# Mutating a minibinder against a clostridial thioredoxin

Let's begin with a tryptophan. It sits in a loop of our target, a thioredoxin from Clostridia, just before the active-site cysteines, and its broad ring lies against side chains from two helices of our 86-residue minibinder.

Here is the target: MTPVTITKENFAELVERAEKPVLVDFWAPWCVYCRRIGPAVDQIAQQYDGQLVVGKVNIDEQPELEERFQVDTIPTLLLFRNGQAGEPLIAPGSKAQIVDWAGL

And here is the starting binder: DEEEEEEDGEAIEITAEEFEEMRRYVQERISDREDLEEVLEMIDELERQGGVTIAEVVRLNRFMLREMRRARERRLRRERRRKRRQ

Modelled complex:
């Protein structure tokens, strides 16, 4: 499964009402490091298909979500369970770090 | 005796092409000359440095997010003024 695109219009359906945990990657096109961790995020979406959903928010296009979740830098990952985010993971260095943080 | 003063300690290689892409994105989105010059100088300083840590990238991105918000707010204010004058 590839990551889904999350916007202010579909956030409620894809994240708030999700039955499975949702890993959300906040990124922007100008963020070089966001691109470096992209493959790790993509691999997690494939490897844990069925256990969680992975989505991406382009903060250049989604300022309302940036503000709502207090995203002050990128990349920032949030893991939502039952519509509520836990502690953020800022600029992870590896896939293994993301997996450990997410409890996978 | 000093492990890691600043950081994660992990360095990231950012290519000249990637720095150019960052400059292009900023130039397209920040119209205020002083704000743009400030962001470009920060990018230039990191490029001159030669090695960039993850912590430095996080700081650059925090700064860029702040400047992108300011640029967005200025554009919205200008649009509201034009509508009122029309």
């Amino acid at each position: 499964m590839t990551p889904v695109t999350i916007t202010k219009e579909n956030f409620a359906e894809l994240v708030e009402r999700a039955e499975k945990p949702v890993l959300v990657d906040f990124w922007a096109p100008w963020c070089v490091y966001c691109r470096r961790i992209g493959p790790a995020v993509d691999q997690i979406a494939q490897q844990y298909d069925g256990q969680l959903v992975v989505g991406k928010v382009n903060i250049d296009e989604q300022p309302e979500l940036e503000e709502r979740f207090q995203v002050d830098t990128i990349p920032t990952l949030l893991l939502f369970r039952n519509g509520q985010a836990g502690e953020p993971l800022i600029a992870p260095g590896s896939k293994a770090q993301i997996v450990d943080w997410a409890g996978l | 005796d000093e492990e890691e003063e600043e950081e994660d300690g992990e360095a990231i290689e950012i290519t000249a092409e990637e720095f150019e892409e960052m400059r292009r994105y900023v130039q397209e989105r920040i119209s205020d000359r002083e704000d743009l010059e400030e962001v470009l100088e920060m990018i230039d300083e990191l490029e001159r440095q030669g090695g960039v840590t993850i912590a430095e990238v996080v700081r650059l991105n925090r700064f860029m997010l702040r400047e992108m918000r300011r640029a967005r707010e200025r554009r919205l204010r200008r649009e509201r003024r034009r509508k009122r004058r029309q």

Every structure and effect we discuss is computed, by comparing predicted interfaces, and nothing is measured. We judge each variant against the template, the best design so far, which changes only when a variant is predicted to beat it. The mutations are always in the binder.

## E7I

We start in the binder's first helix, where E7 has no lasting contact with the target. With E7I, predicted affinity holds steady. The isoleucine finds no partner either, so trading charge for a greasy side chain probably goes unnoticed here.

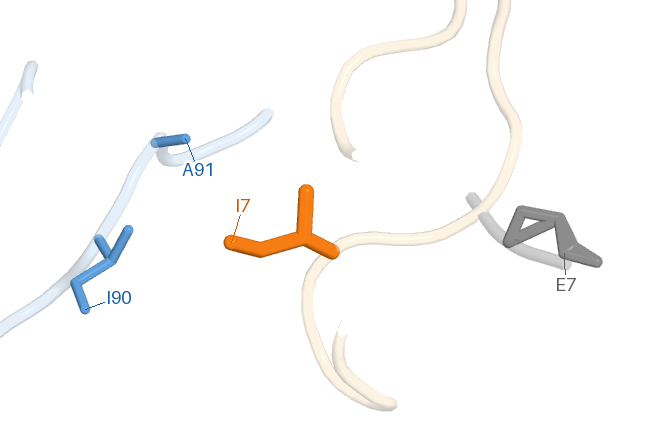
E7I near target I90 and A91, with the old binder laid onto the new pose, the old side chain gray, the new one orange and target residues blue. Throughout, dashed lines are the polar contacts of just the one model drawn; the text follows the consensus of the predictions, so the two can differ.

## R69S and R72H

On the binder's fourth helix, R69 and R72 both form salt bridges with target E66, and R72 also rests against target P63. Our model estimates that R69S and R72H together diminish binding. Neither replacement keeps hold of the target. Long, positive side chains seem to suit this acidic patch, though we can't say which arginine matters more.

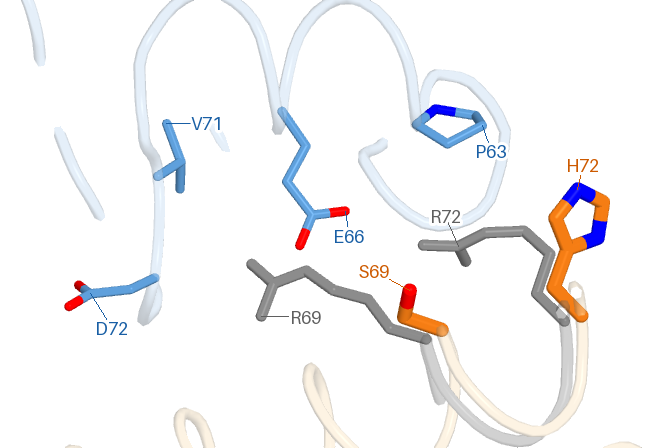
R69S and R72H with target P63, E66, V71 and D72.

## E18F

E18, on the second helix, leans on target V32 and pairs with target R36. If E18F goes in, the target is expected to find the binder a far looser partner. The ring still meets V32, but the salt bridge is gone. Binder E13 also loses its backbone hydrogen bond to R36, and binder Y25 trades target P29 for D60. Charge pairing apparently serves this spot better than bulk.

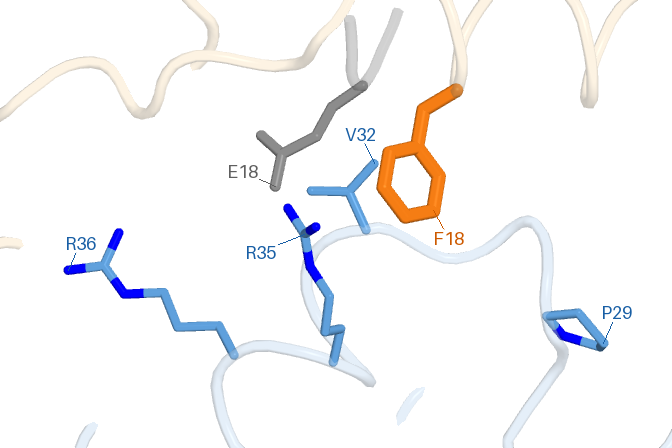
E18F with target P29, V32, R35 and R36.

## Y25A

Further along that helix, Y25 lies against target P29 and our tryptophan, W30. Through Y25A, the binder's predicted affinity rises, and this variant becomes the template.

The alanine touches only W30. Elsewhere, binder E18 gains a salt bridge with target R35, and binder L65 reaches target I74. Not every shift looks helpful: binder V58 and L65 let go of target I90 and D72 respectively, and binder E73 approaches the like-charged target E67. My inference is that a small side chain lets the binder settle more comfortably around W30.

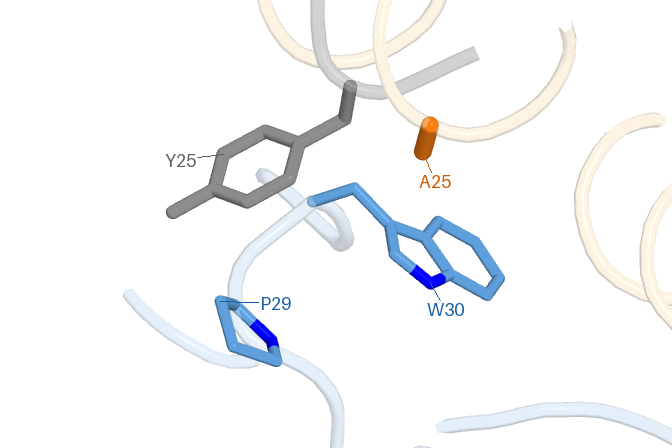
Y25A with target P29 and W30.

## R59E and L65I

Back on the fourth helix, R59 has no regular partner, while L65 nestles among target W30, I59, T73 and I74. We estimate that R59E and L65I together boost binding, so both join Y25A in the template.

The isoleucine keeps those neighbours and adds target D72, while the glutamate stays out of contact. A branch nearer the backbone may fit this hollow better, but the charge reversal could contribute too, and we can't divide the credit.

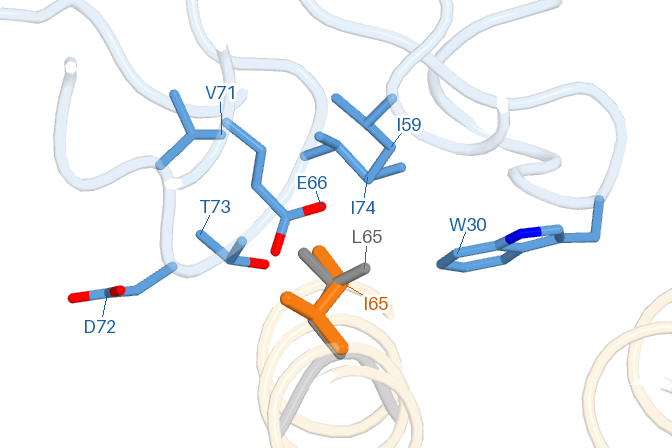
L65I with target W30, I59, E66, V71, D72, T73 and I74.

## E10M

E10 sits in a binder loop, clear of the target. Build in E10M, and the target should, by our prediction, find much the same partner. The methionine only grazes target G93, presumably burying too little surface to matter.

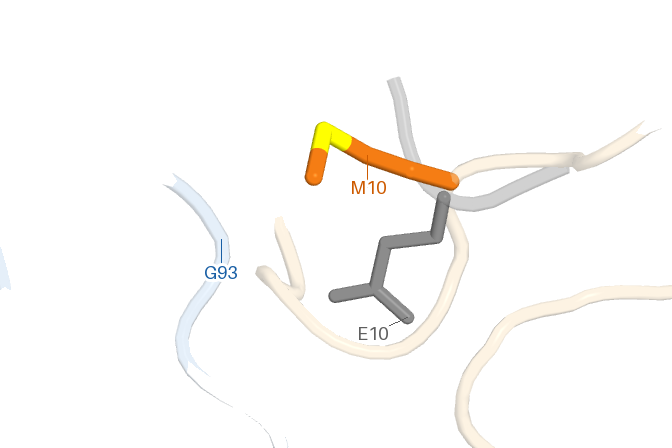
E10M with target G93.

## M68F

Now to M68, which lies against target W30 from the fourth helix. With M68F, computed affinity stays about where it was. Phenylalanine keeps that contact, which suggests that either a flexible chain or an aromatic ring can cover the tryptophan.

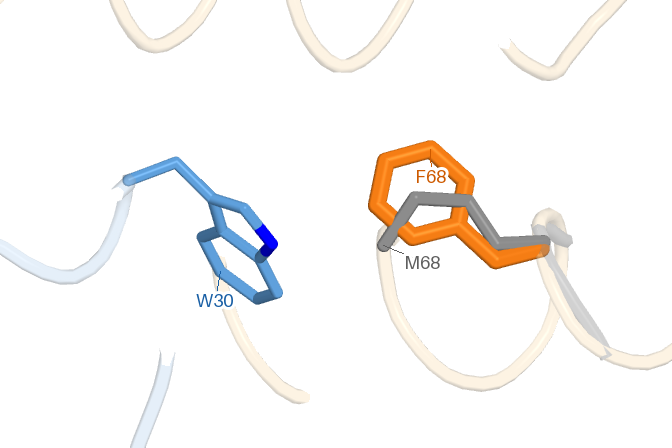
M68F with target W30.

## V57L

V57, on the same helix, just brushes target Y33. Our model estimates that V57L leaves binding essentially unchanged. The leucine is longer but still only skims the ring, so this position is probably peripheral.

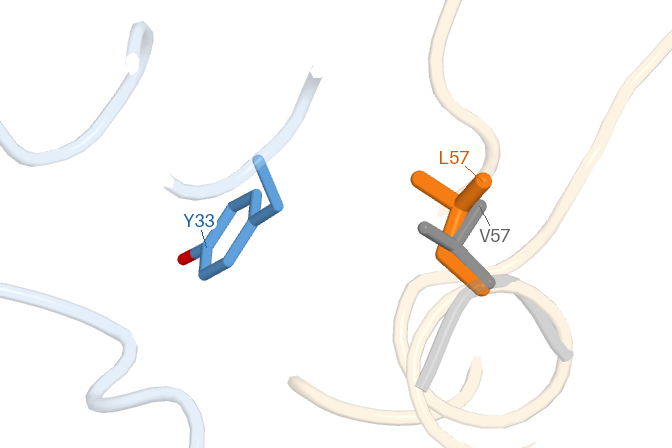
V57L with target Y33.

## E13P

In the binder's loop, E13 makes a backbone hydrogen bond with target R36. Given E13P, the target is predicted to find the binder a looser partner. The hydrogen bond survives, so the contacts don't explain this. Proline may restrict the loop, or the negative charge near R36 may be missed.

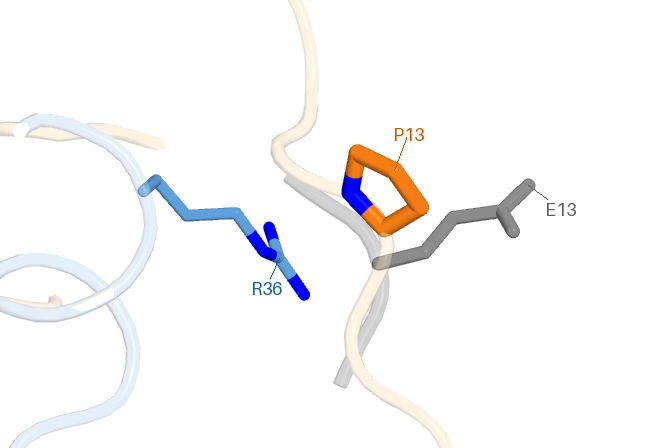
E13P with target R36.

## M68V

We return to M68 and its contact with target W30. When the mutation is M68V, predicted affinity falls sharply. Valine no longer holds the ring. Binder R29 now meets W30 and binder V58 meets target I90, while binder I14 leaves target V32. Since methionine and phenylalanine both serve here, the likely requirement is reach, which valine lacks.

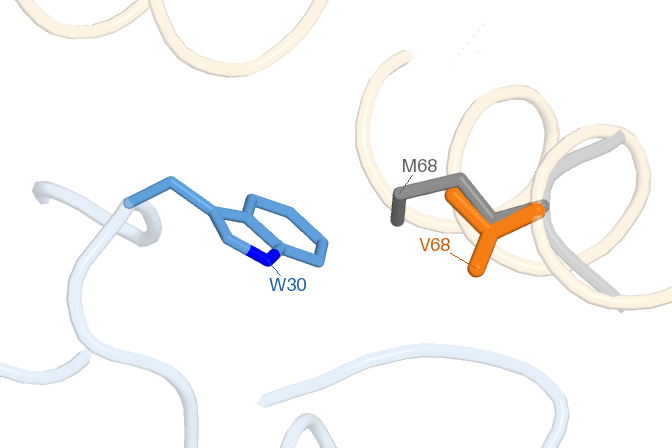
M68V with target W30.

## A25M and R29S

On the second helix, A25 touches target W30, and R29 forms a salt bridge with target D60. The model estimates that A25M with R29S greatly diminishes binding. Methionine contacts both P29 and W30, as the original tyrosine did, and serine loses the bridge. Renewed crowding would fit what we saw with Y25A, but the missing charge pair could equally be responsible.

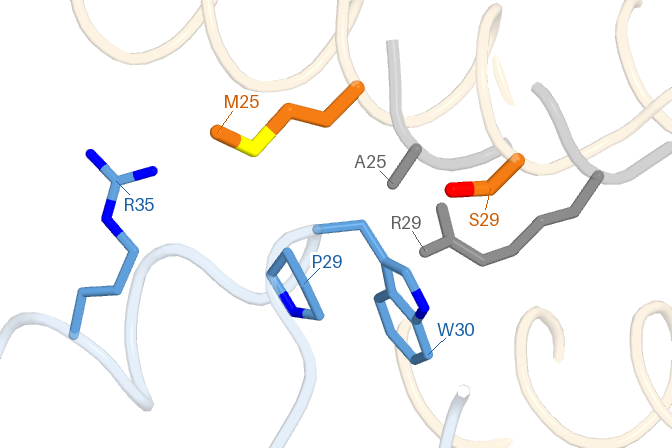
A25M and R29S with target P29, W30 and R35, the old binder laid onto the new pose.

## I54L and M68F

On the fourth helix, I54 rests on target Y33, and M68 on target W30. Introduce I54L and M68F, and the target can expect a roughly unchanged partner. Leucine keeps Y33 and adds target A91, while phenylalanine again covers W30. Both swaps preserve hydrophobic contact, and the added touch seems to be worth little.

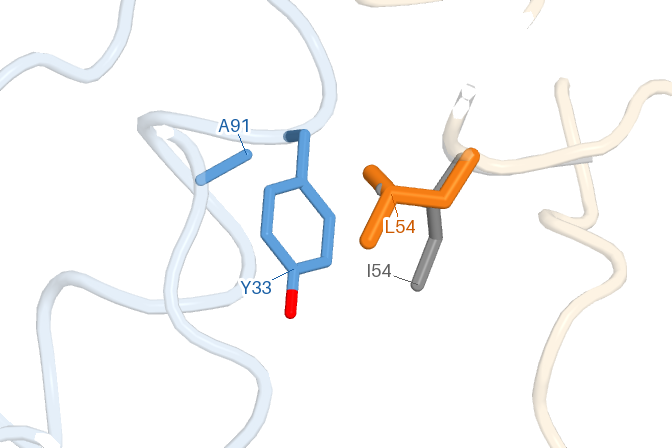
I54L with target Y33 and A91.

## I12V and I54L

Target Y33 is flanked by I12 from the binder's loop and I54 from its fourth helix. Under I12V and I54L, modelled affinity holds level. Both new residues stay on Y33, and leucine again reaches A91. The tyrosine appears to tolerate modest changes in its aliphatic neighbours.

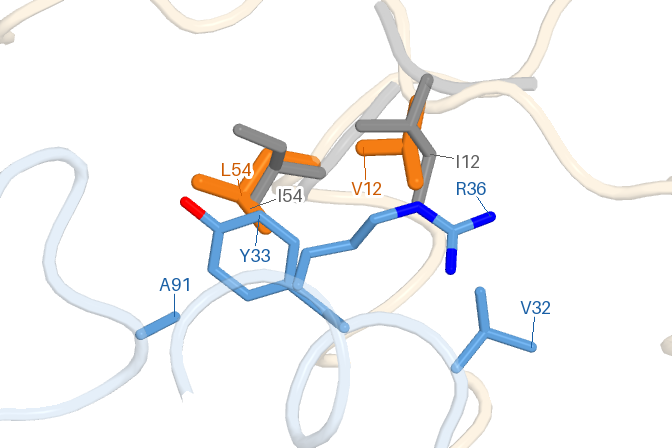
I12V and I54L with target V32, Y33, R36 and A91.

## L76A and R81S

Toward the far end of the fourth helix, L76 and R81 make no persistent contact with the target. By our estimate, L76A and R81S make no real difference to binding. The smaller residues are also out of contact, so this stretch probably contributes little directly.

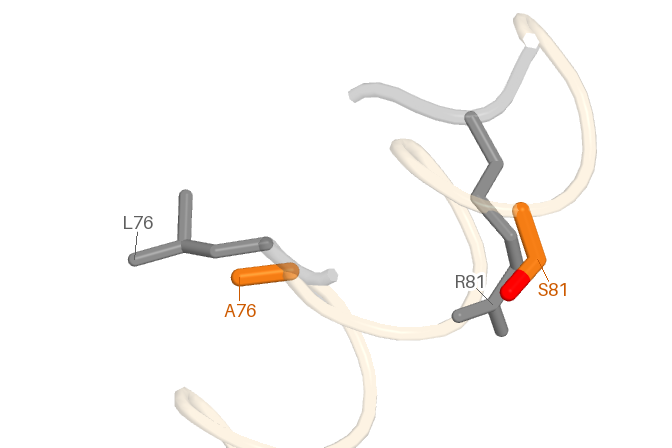
L76A and R81S, with no target residue close enough to be drawn.

## E13S and E21P

E13 has its backbone bond to target R36, and E21, on the second helix, pairs with target R35. With E13S and E21P in place, the target is predicted to hold its partner more loosely.

Serine keeps the backbone bond, but proline gives up the salt bridge and merely brushes target P29 and W30. Binder M22 shifts from target V32 to W30, and binder V58 picks up target I90. We have removed acids beside the target's arginines and put proline in a helix, and either could be costly.

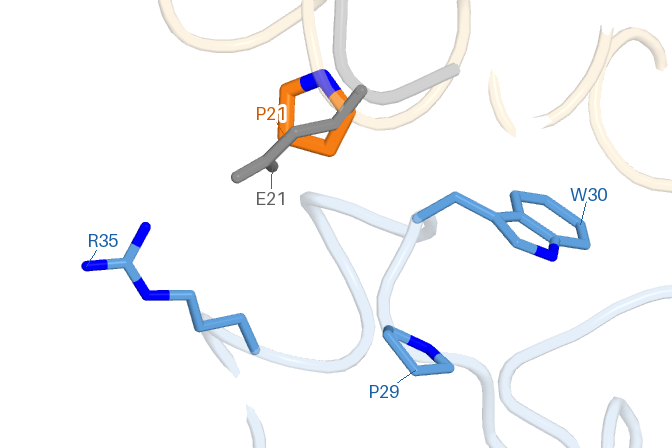
E21P with target P29, W30 and R35.

## I14L

I14 sits in the binder's loop, against target V32. Through I14L, predicted affinity drops steeply. Leucine still touches V32, and binder V58 gains target I90, so the contacts offer no clear explanation. Perhaps isoleucine's branching helps set the shape of the loop.

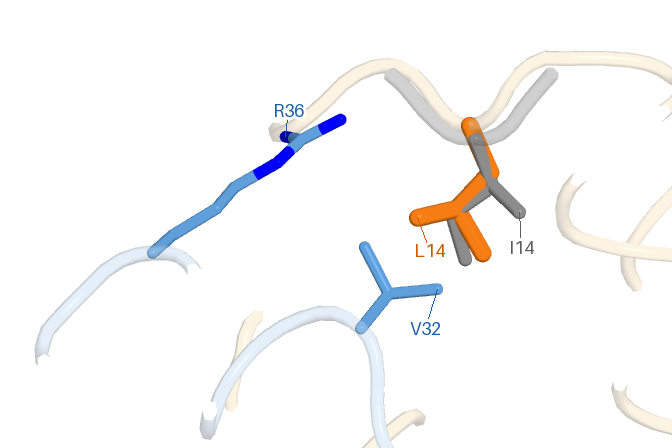
I14L with target V32 and R36.

## E13R and I65V

Here E13 bonds through its backbone to target R36, and I65 lies among target W30, I59, D72, T73 and I74. Our model estimates that E13R with I65V weakens binding substantially.

Arginine keeps the backbone bond, but valine retains only W30 and D72. Binder I14 loses target V32, binder R69 loses a salt bridge with target D72, and binder V58 gains target I90. An underfilled hollow and a positive charge near R36 are both plausible causes, and this variant can't separate them.

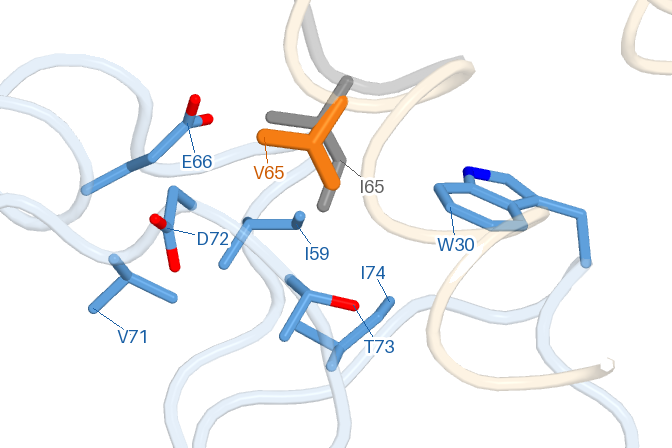
I65V with target W30, I59, E66, V71, D72, T73 and I74.

## I12W

In the loop, I12 leans against target Y33. If I12W is engineered in, the target is expected to find the binder a looser partner. The large ring touches target V32 and R36 as well as Y33, so lost contact is no explanation. Isoleucine and valine both seem acceptable here, and tryptophan may simply be too bulky.

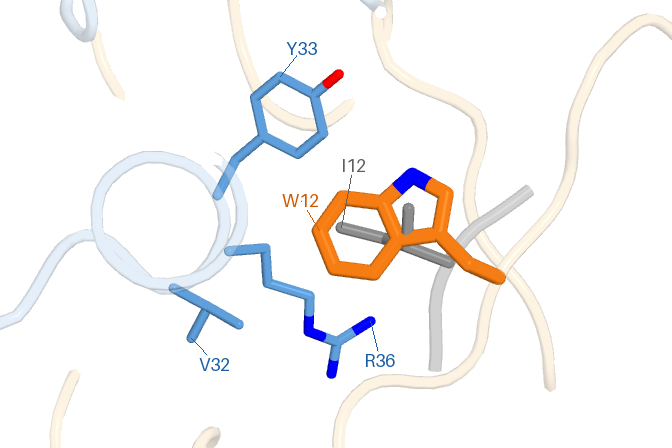
I12W with target V32, Y33 and R36.

## What this target wants from a binder

Our best design carries Y25A, R59E and L65I. It is predicted to bind better than the starting design, with a confidently modelled interface.

Here is its sequence: DEEEEEEDGEAIEITAEEFEEMRRAVQERISDREDLEEVLEMIDELERQGGVTIAEVVELNRFMIREMRRARERRLRRERRRKRRQ

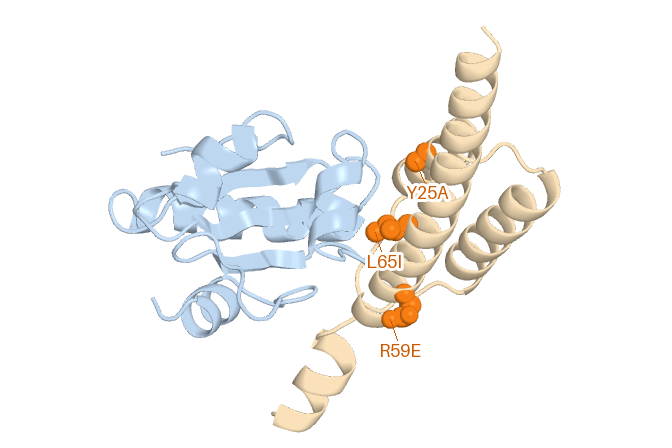
The whole final complex, with the target pale blue, the binder pale orange and the side chains that differ from the start as orange spheres.

So we come back to target W30. The predictions favor surrounding it with side chains of the appropriate size: small alanine at binder position 25, far-reaching methionine or phenylalanine at 68, and isoleucine at 65, although that arrived together with R59E. Binder N61 and M64 also touch the ring, and binder V58, N61 and R62 hydrogen-bond to target T73 or I74, but we have not varied these.

At target V32 and Y33, the predictions favor isoleucine specifically at binder position 14, and modest aliphatic residues at 12 and 54. Around the edges they favor complementary charge: glutamates at binder positions 13, 18 and 21 near target R35 and R36, and arginines at 29, 69 and 72 facing target D60, E66 and D72. Much of that evidence comes from paired mutations, so the pattern is firmer than any one position.

They argue against large rings at binder positions 12, 18 and 25, leucine at 14, valine at 68 and proline at 13, and more tentatively against proline at 21 and valine at 65. Touching more of the target is not enough: in these models, shape and charge have to fit.